The surface this antibody covers is a helical face, edged by loops and a small patch of strand, where hydrophobic side chains lie beside acidic ones. It belongs to a DUF7574 domain-containing protein from Actinomycetes.

The target: MRANIYFSPEKSGLSIVGELDFSDGNYCFNYTVVWQNNTTHRLYMADDAGCSCPSPFEDTAIGDLTEITTPQVLITHLNKRFAAASNPSCDLGDIGALIQKARDIGNFTIDRAA

The starting antibody Fv: VH: EVQLVESGGGLVQPKGSLKLSCAASGFTFSAYVMNWVRQAPGKGLEWVARISNKRNNYVTYYADSVKDRFTISRDDSQSMLYLQMNNLKTEDTAMYYCVRGSSAYWGQGTSVTVSS VL: DIQMTQSPASLSASVGETVTITCRASGNIFGFLAWFQQKQGKSPQLLVYNANKLQDGVPSRFSGSGSGTQYSLKINSLQPEDFGSYYCQHLFSYISTFGGGTKLEIK

Predicted complex (target, then binder):
């Protein structure tokens, strides 16, 4: 019923900033995706992994996303994921580029009104 | 087991051309970013070019020293990486290495000598 | 583009000594730095990634540290097999650069 935030992010007021696959690129996936809210420009992330099962982020609601409140939040998360993966198909250049883009476009200001 | 085997090096005259190949095995080639790195005799390592994976539409990047003269390409169906080198200069003389992604896997290299 | 300045260019040491090699980046690379060892006539081998993570199979006498623009590789209790050349590389963007290298020679 609810639109999938990965395949149709615009229906939830989101845009995908970038995505990384920590799997080895076979039939399985192990994604981290970064979204931007189209109104506030704040950044959010979530991970999802699977094989042969439901589509990526099928069960992920907006409330499940983690806000990237500072660039360091994203840096720490991605470095941890890369170190934990045994043979990740994404590389550190992809990770660095996503971090640079997030730093360039993200709104990291603290907002008193929700 | 990840393996990268370069070939196609040799002796070539200035302003000549040469195409290097890298045969990859032991991994899903189309999923990985690939690089060329070179090392002139007695010198340090120099990154040359990068080509992204299928998912990222094979976007390419080049070092300024080779831009507009070198072309990186790949054939995922054959698990092959290529470097087309045109208008070669003596400073292009080096060992050329095929490198997967974040530089954990290197080939043995193929030697290119540009000399008149 | 971010440039890497590596020092020293050469270093002489004895077996059992501890040495430190440094790299400075011209801009913040947020820990996206790798260290390589290259023995004469061989391909480079990854030692450290993400500034301080040891690659599998690398002896624990190797350690990396640093943040921002300043990074170091430390080799405790040098062994005969540790002599060779060392390079740092930043991996923070699609365009990458190496440090100039450090030749570690037996004293």
């Amino acid at each position: 019923m609810r639109a999938n935030i990965y395949f149709s992010p615009e229906k939830s007021g989101l845009s995908i900033v970038g995505e990384l696959d920590f799997s080895d690129g076979n039939y399985c996936f192990n994604y981290t995706v970064v979204w931007q809210n189209n109104t506030t420009h704040r950044l959010y992330m979530a991970d999802d992994a699977g094989c042969s099962c439901p589509s990526p982020f099928e069960d992920t609601a907006i409330g499940d996303l983690t806000e990237i409140t500072t660039p360091q939040v994203l840096i720490t998360h991605l470095n941890k994921r890369f170190a934990a993966a045994s043979n990740p198909s994404c590389d550190l250049g992809d990770i660095g580029a996503l971090i640079q883009k997030a730093r360039d476009i993200g709104n990291f200001t603290i907002d008193r009104a929700a | 087991e990840v393996q990268l085997v370069e070939s196609g090096g040799g002796l070539v005259q200035p302003k000549g051309s040469l195409k290097l190949s890298c045969a990859a095995s032991g991994f899903t080639f189309s999923a990985y970013v690939m690089n060329w790195v070179r090392q002139a005799p007695g010198k340090g390592l120099e990154w040359v070019a990068r080509i992204s994976n299928k998912r990222n539409n094979y976007v390419t990047y080049y070092a300024d020293s080779v831009k507009d003269r070198f072309t990186i390409s790949r054939d995922d169906s054959q698990s092959m990486l290529y470097l087309q080198m045109n208008n070669l200069k003596t400073e292009d003389t080096a060992m050329y290495y095929c490198v997967r992604g974040s530089s954990a896997y290197w080939g043995q290299g193929t030697s290119v000598t540009v000399s008149s | 583009d971010i440039q890497m300045t590596q020092s020293p260019a050469s270093l002489s040491a004895s077996v059992g000594e501890t040495v430190t090699i440094t790299c400075r980046a011209s801009g913040n690379i947020f820990g996206f730095l790798a260290w390589f060892q290259q023995k004469q006539g061989k391909s480079p081998q990854l030692l450290v990634y993400n500034a301080n993570k040891l690659q599998d199979g690398v002896p624990s006498r190797f350690s990396g540290s640093g943040s921002g623009t300043q990074y170091s590789l430390k080799i405790n209790s040098l062994q005969p097999e540790d002599f060779g050349s060392y390079y740092c590389q930043h991996l923070f963007s699609y365009i990458s650069t190496f440090g100039g290298g450090t030749k570690l020679e037996i004293k």

Nothing here is measured in a lab: the structures are predicted, and each effect is judged from those predictions. H: and L: mark the binder's heavy and light chains, and target residues have no prefix. Numbering runs sequentially along each chain. Every round mutates the incumbent, the best design so far.

Do we get a stronger binder, a weaker one or no change with glutamate in place of H:Gly101, lysine in place of L:Asn50, arginine in place of L:Lys53 and arginine in place of L:Phe92? A far weaker one is predicted, so the starting design stays. The model cannot settle on a pose. L:Phe92 in CDR-L3 had rested against Gly96, Ile99 and Gln100, and H:Gly101 in CDR-H3 had grazed Asp91. Charge could be unwelcome at either site, but we cannot single out a mutation.

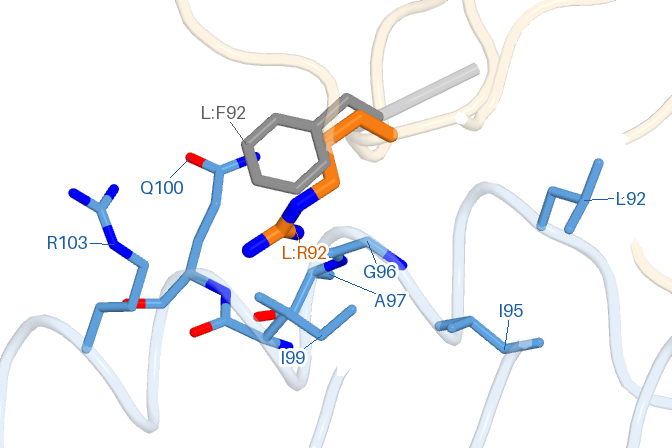
Arginine in place of L:Phe92, overlaid on the earlier pose near Gly96, Ile99 and Gln100, with the old side chain gray, the new one orange and target residues blue. The close-ups each come from a single predicted structure, whose polar contacts are dashed; a bond that most other predictions lack is treated as absent in the text.

Does histidine in place of L:Tyr94 leave binding better or worse than the incumbent's? Better, by prediction, and we keep it. This CDR-L3 tyrosine lay against Gly93 and Ala97. Histidine still touches Ala97 and adds a hydrogen bond to Asp94, so a compact polar ring may fit well beside that acid.

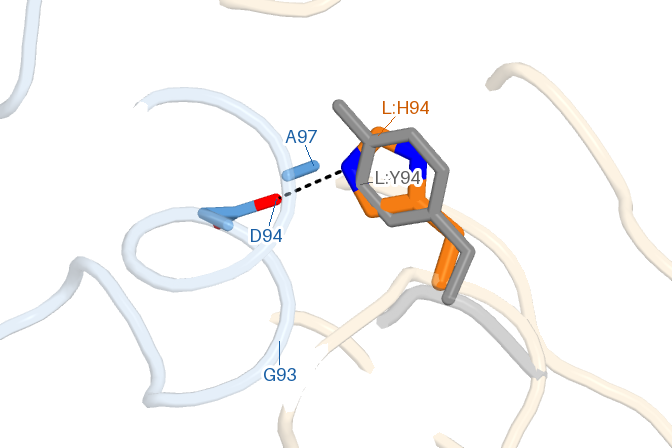
Histidine in place of L:Tyr94, with Gly93, Asp94 and Ala97.

Does alanine in place of H:Val33 affect binding? It seems to: predicted binding improves, and alanine stays. Valine in CDR-H1 pressed against Asp91, which alanine hardly reaches. Less hydrophobic bulk may suit a carboxylate that pairs with H:Arg50. Elsewhere, L:His94 gains contact with Gly93, while L:Tyr49 leaves Phe82.

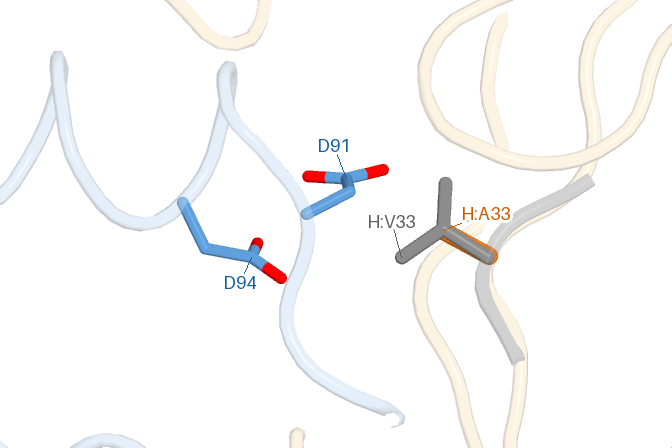
Alanine in place of H:Val33, with Asp91 and Asp94.

What happens with lysine in place of H:Ala104, leucine in place of L:Phe30, phenylalanine in place of L:Leu91 and leucine in place of L:Phe92? Computed binding improves, and all four carry forward. L:Leu30 keeps Arg103 but loses Ile75, L:Phe91 lies on Leu92 as its predecessor did, and L:Leu92 trades Ile99 for Gln100. H:Lys104 makes no lasting contact. Meanwhile L:Tyr49 returns to Phe82 and L:Asn50 hydrogen-bonds to Asn79, though some packing on Asn79 and Leu92 is lost. The light chain seems to reseat itself, and the credit belongs to the group.

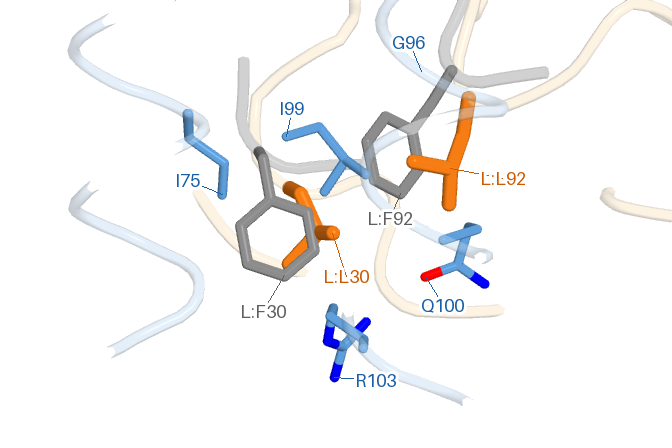
Leucine in place of both L:Phe92 and L:Phe30, with Ile75, Gly96, Ile99, Gln100 and Arg103.

Is binding compromised or helped by leucine in place of L:Phe91 together with tyrosine in place of L:His94? It is predicted to be compromised, so the incumbent stands. The contacts do not explain why: leucine still meets Leu92, and tyrosine keeps histidine's partners, even the hydrogen bond to Asp94. That bond alone is therefore unlikely to account for histidine's earlier advantage.

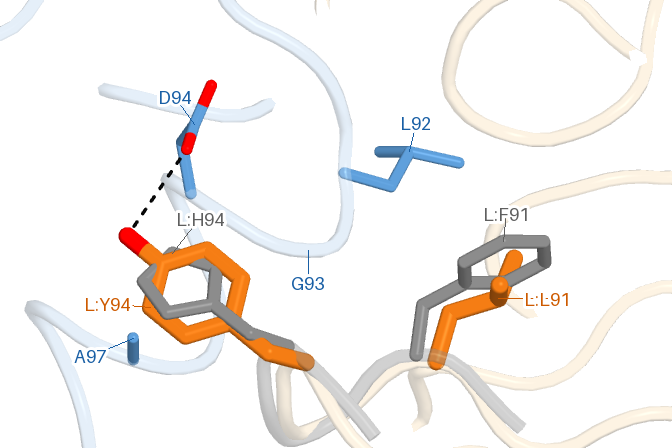
Tyrosine in place of L:His94 and leucine in place of L:Phe91, with Leu92, Gly93, Asp94 and Ala97.

How does arginine in place of L:Asn50 bear on complex formation? The complex is predicted to be disfavoured, and asparagine stays. Arginine at this CDR-L2 position leans on Asn79 and Leu92 but gives up the hydrogen bond to Asn79. Despite new hydrogen bonds elsewhere, to Asn87 and the Ala97 backbone, a short neutral amide appears to suit this spot better than a long cation.

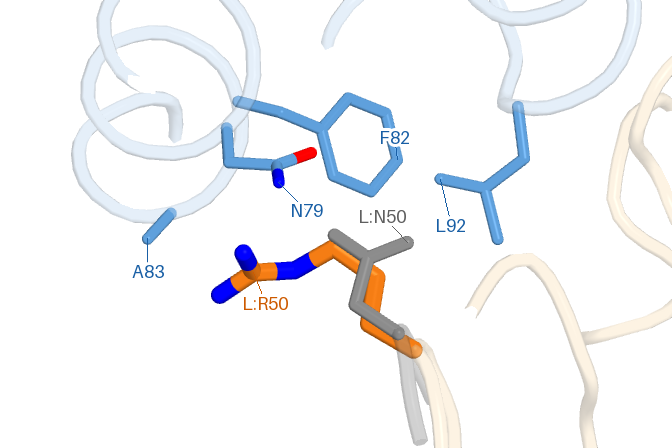
Arginine in place of L:Asn50, with Asn79, Phe82, Ala83 and Leu92.

Where would you put glycine in place of H:Ser103 with isoleucine in place of L:Phe32: stronger, weaker or unchanged? Stronger, the model says, and this becomes the incumbent. The CDR-L1 ring covered Ile95, Gly96 and Ile99, whereas isoleucine sits on Leu92. Position H:103 has no steady contact either way, but its neighbour H:Lys104 now hydrogen-bonds to the Ser86 backbone. L:Tyr49 adds packing on Ala83 and L:Asn50 on Asn79, while H:Arg55 loses some on Glu19. A smaller side chain or a more flexible loop could each allow this shift.

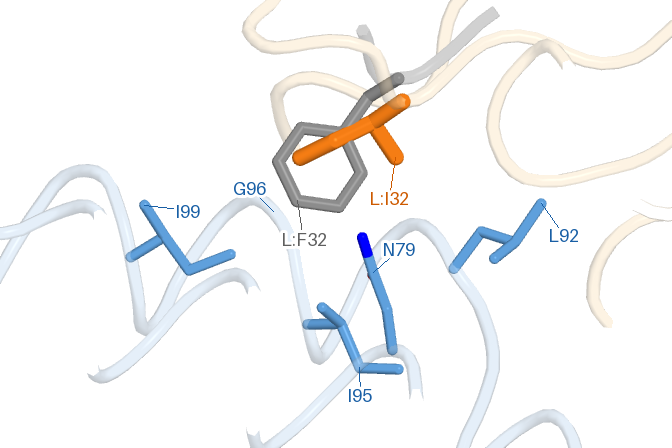
Isoleucine in place of L:Phe32, with Leu92, Ile95, Gly96 and Ile99.

Is binding better or worse with lysine in place of H:Arg55? Neither; predicted binding is about equal, and arginine remains. From CDR-H2, lysine keeps the salt bridge to Glu19, the hydrogen bond to Tyr6 and the packing on Tyr31. It loses the hydrogen bond to Tyr31, which suggests that the positive charge matters more.

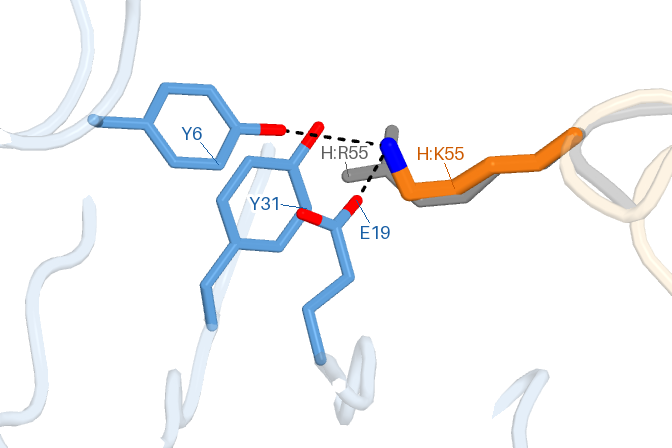
Lysine in place of H:Arg55, with Tyr6, Glu19 and Tyr31.

Is binding affected by aspartate in place of H:Ala31, lysine in place of H:Arg55, isoleucine in place of L:Leu30 and leucine in place of L:His94? It seems so: modelled binding weakens sharply, and none is kept. No reliable pose emerges. Lysine was tolerated alone, so suspicion falls on the others. Aspartate would bring an acid near Asp24, leucine cannot make histidine's hydrogen bond to Asp94, and isoleucine might disturb the packing on Ile75 and Arg103.

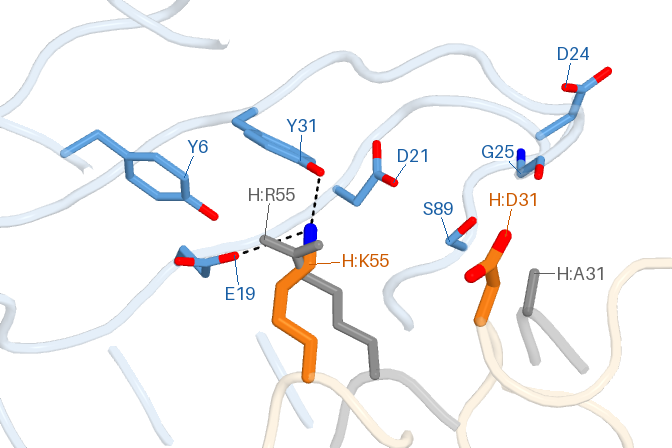
Lysine in place of H:Arg55 and aspartate in place of H:Ala31, with Tyr6, Glu19, Asp24, Gly25, Tyr31 and Ser89.

And what of glycine in place of H:Arg100 with leucine in place of L:Ile32? The pair impairs predicted binding and is dropped. Glycine forfeits the CDR-H3 arginine's hydrogen bond to Asn87, and leucine contacts Ile99 instead of Leu92. Either loss could be responsible.

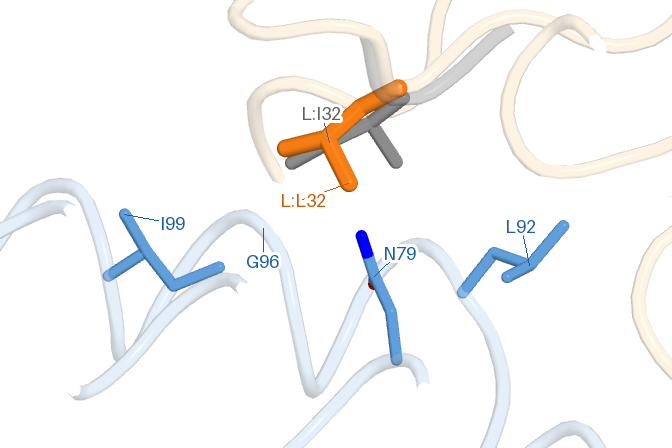
Leucine in place of L:Ile32, with Asn79, Leu92, Gly96 and Ile99.

Does leucine in place of L:Phe91, this time alone, compromise binding or help it? Binding is predicted to be severely compromised, so phenylalanine stays. The ring spans Leu92 and Gly93, while leucine reaches only Leu92, and a new contact between L:Ile32 and Gly96 does not compensate. Glycine leaves the helix backbone exposed, and a broad, flat side chain probably covers it better.

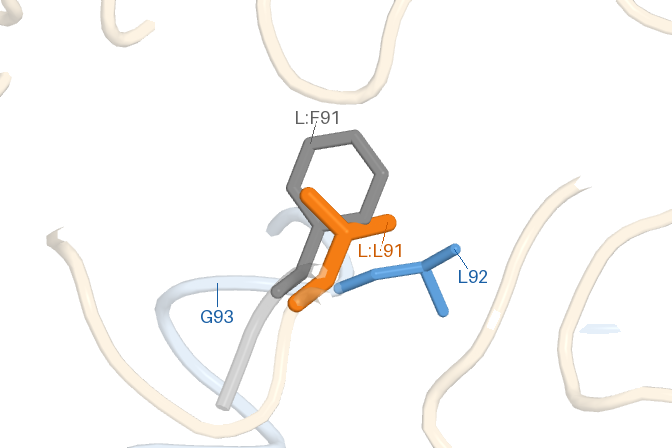
Leucine in place of L:Phe91, with Leu92 and Gly93.

What would you expect for the complex with glutamate in place of H:Arg55? Its formation is predicted to be strongly disfavoured, and we keep arginine. The model finds no convincing pose. An acid facing Glu19 would turn a salt bridge into repulsion, which fits with lysine being tolerated here.

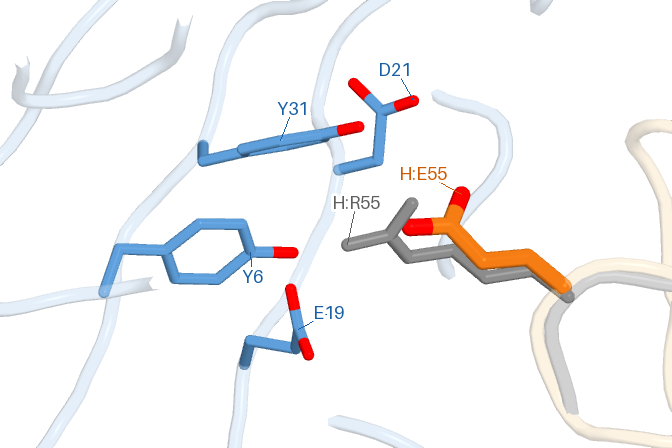
Glutamate in place of H:Arg55, overlaid on the earlier pose, with Tyr6, Glu19, Asp21 and Tyr31.

Stronger, weaker or unchanged: asparagine in place of H:Tyr32 with threonine in place of H:Ser102? Much weaker in the prediction, so the incumbent holds. The CDR-H1 tyrosine lay against Asp24, Pro88 and Ser89 and hydrogen-bonded to the Asn87 backbone; asparagine merely brushes Pro88 and Ser89. Threonine preserves serine's packing and backbone hydrogen bond at Leu92. The lost ring is the likelier cause, though it is not tested alone.

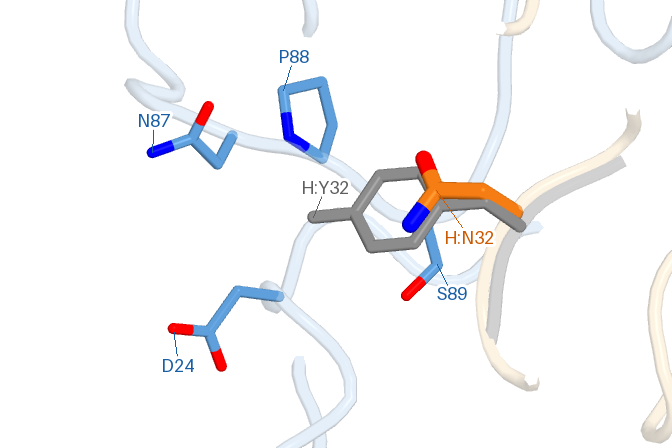
Asparagine in place of H:Tyr32, with Asp24, Asn87, Pro88 and Ser89.

Does threonine in place of L:Phe91 bind better or worse than the incumbent? Far worse, as computed, and it is set aside. Threonine touches Gly93 but loses Leu92, although L:Leu92 picks up Gly96. Leucine had the converse shortfall, so the ring's value seems to lie in covering Leu92 and Gly93 together.

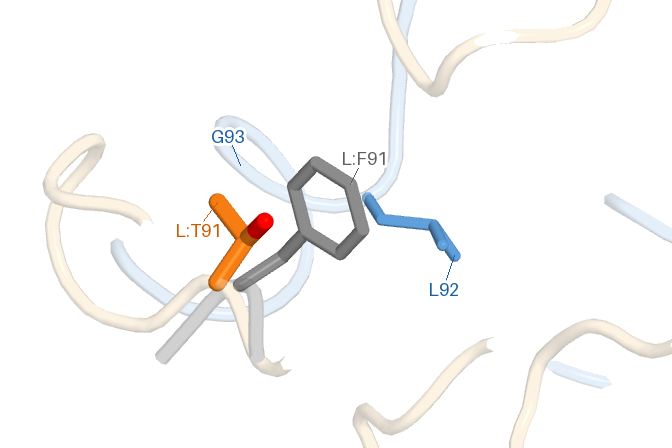
Threonine in place of L:Phe91, with Leu92 and Gly93.

Does aspartate in place of H:Gly101 make a difference? It appears to: predicted binding weakens greatly, and glycine stays. Where glycine only skimmed Asp91, aspartate sets one negative charge beside another, and L:Ile32 loses its contact with Leu92. Repulsion is the likely reason, and it may also have contributed when glutamate sat here in the first round.

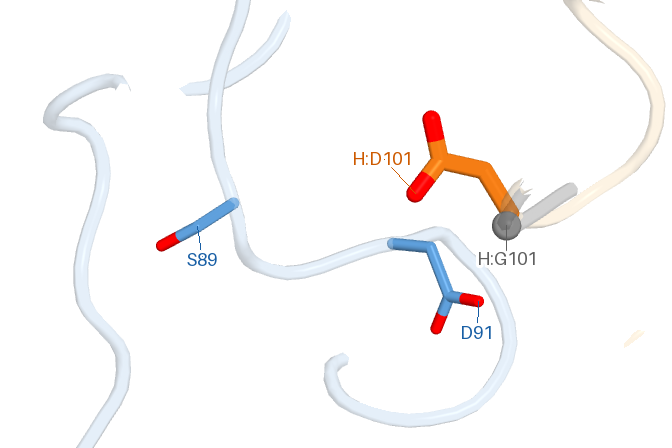
Aspartate in place of H:Gly101, with Ser89 and Asp91.

The best design overall comes from round seven, with a confidently modelled interface and far better predicted binding than the start. It carries the mutations to H:Ala33, H:Gly103, H:Lys104, L:Leu30, L:Ile32, L:Phe91, L:Leu92 and L:His94.

Its sequence: VH: EVQLVESGGGLVQPKGSLKLSCAASGFTFSAYAMNWVRQAPGKGLEWVARISNKRNNYVTYYADSVKDRFTISRDDSQSMLYLQMNNLKTEDTAMYYCVRGSGKYWGQGTSVTVSS VL: DIQMTQSPASLSASVGETVTITCRASGNILGILAWFQQKQGKSPQLLVYNANKLQDGVPSRFSGSGSGTQYSLKINSLQPEDFGSYYCQHFLSHISTFGGGTKLEIK

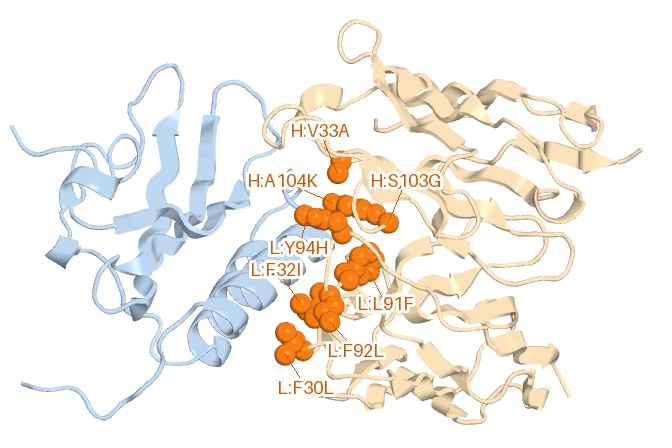
The whole final complex, with the target pale blue, the binder pale orange and the side chains that differ from the start as orange spheres.

So what does this target want? Around Leu92 and Gly93, the predictions favour an aromatic ring at L:91. They also favour histidine at L:94 beside Asp94, a short amide at L:50 facing Asn79, and a small residue at H:33. Aliphatic side chains at L:30, L:32 and L:92 accompany the gains, though only as parts of combined changes.

The target's acids favour positive partners: arginine or lysine at H:55 for Glu19, and the never-varied H:Arg50 for Asp91 and Asp94. In the model, the loop from Ser86 to Ser89 is held by H:Tyr32, H:Arg100 and H:Lys104, and H:Ser102 bonds to the Leu92 backbone, so these look worth keeping. The predictions argue against acids at H:55 or H:101, arginine at L:50 and smaller side chains at L:91.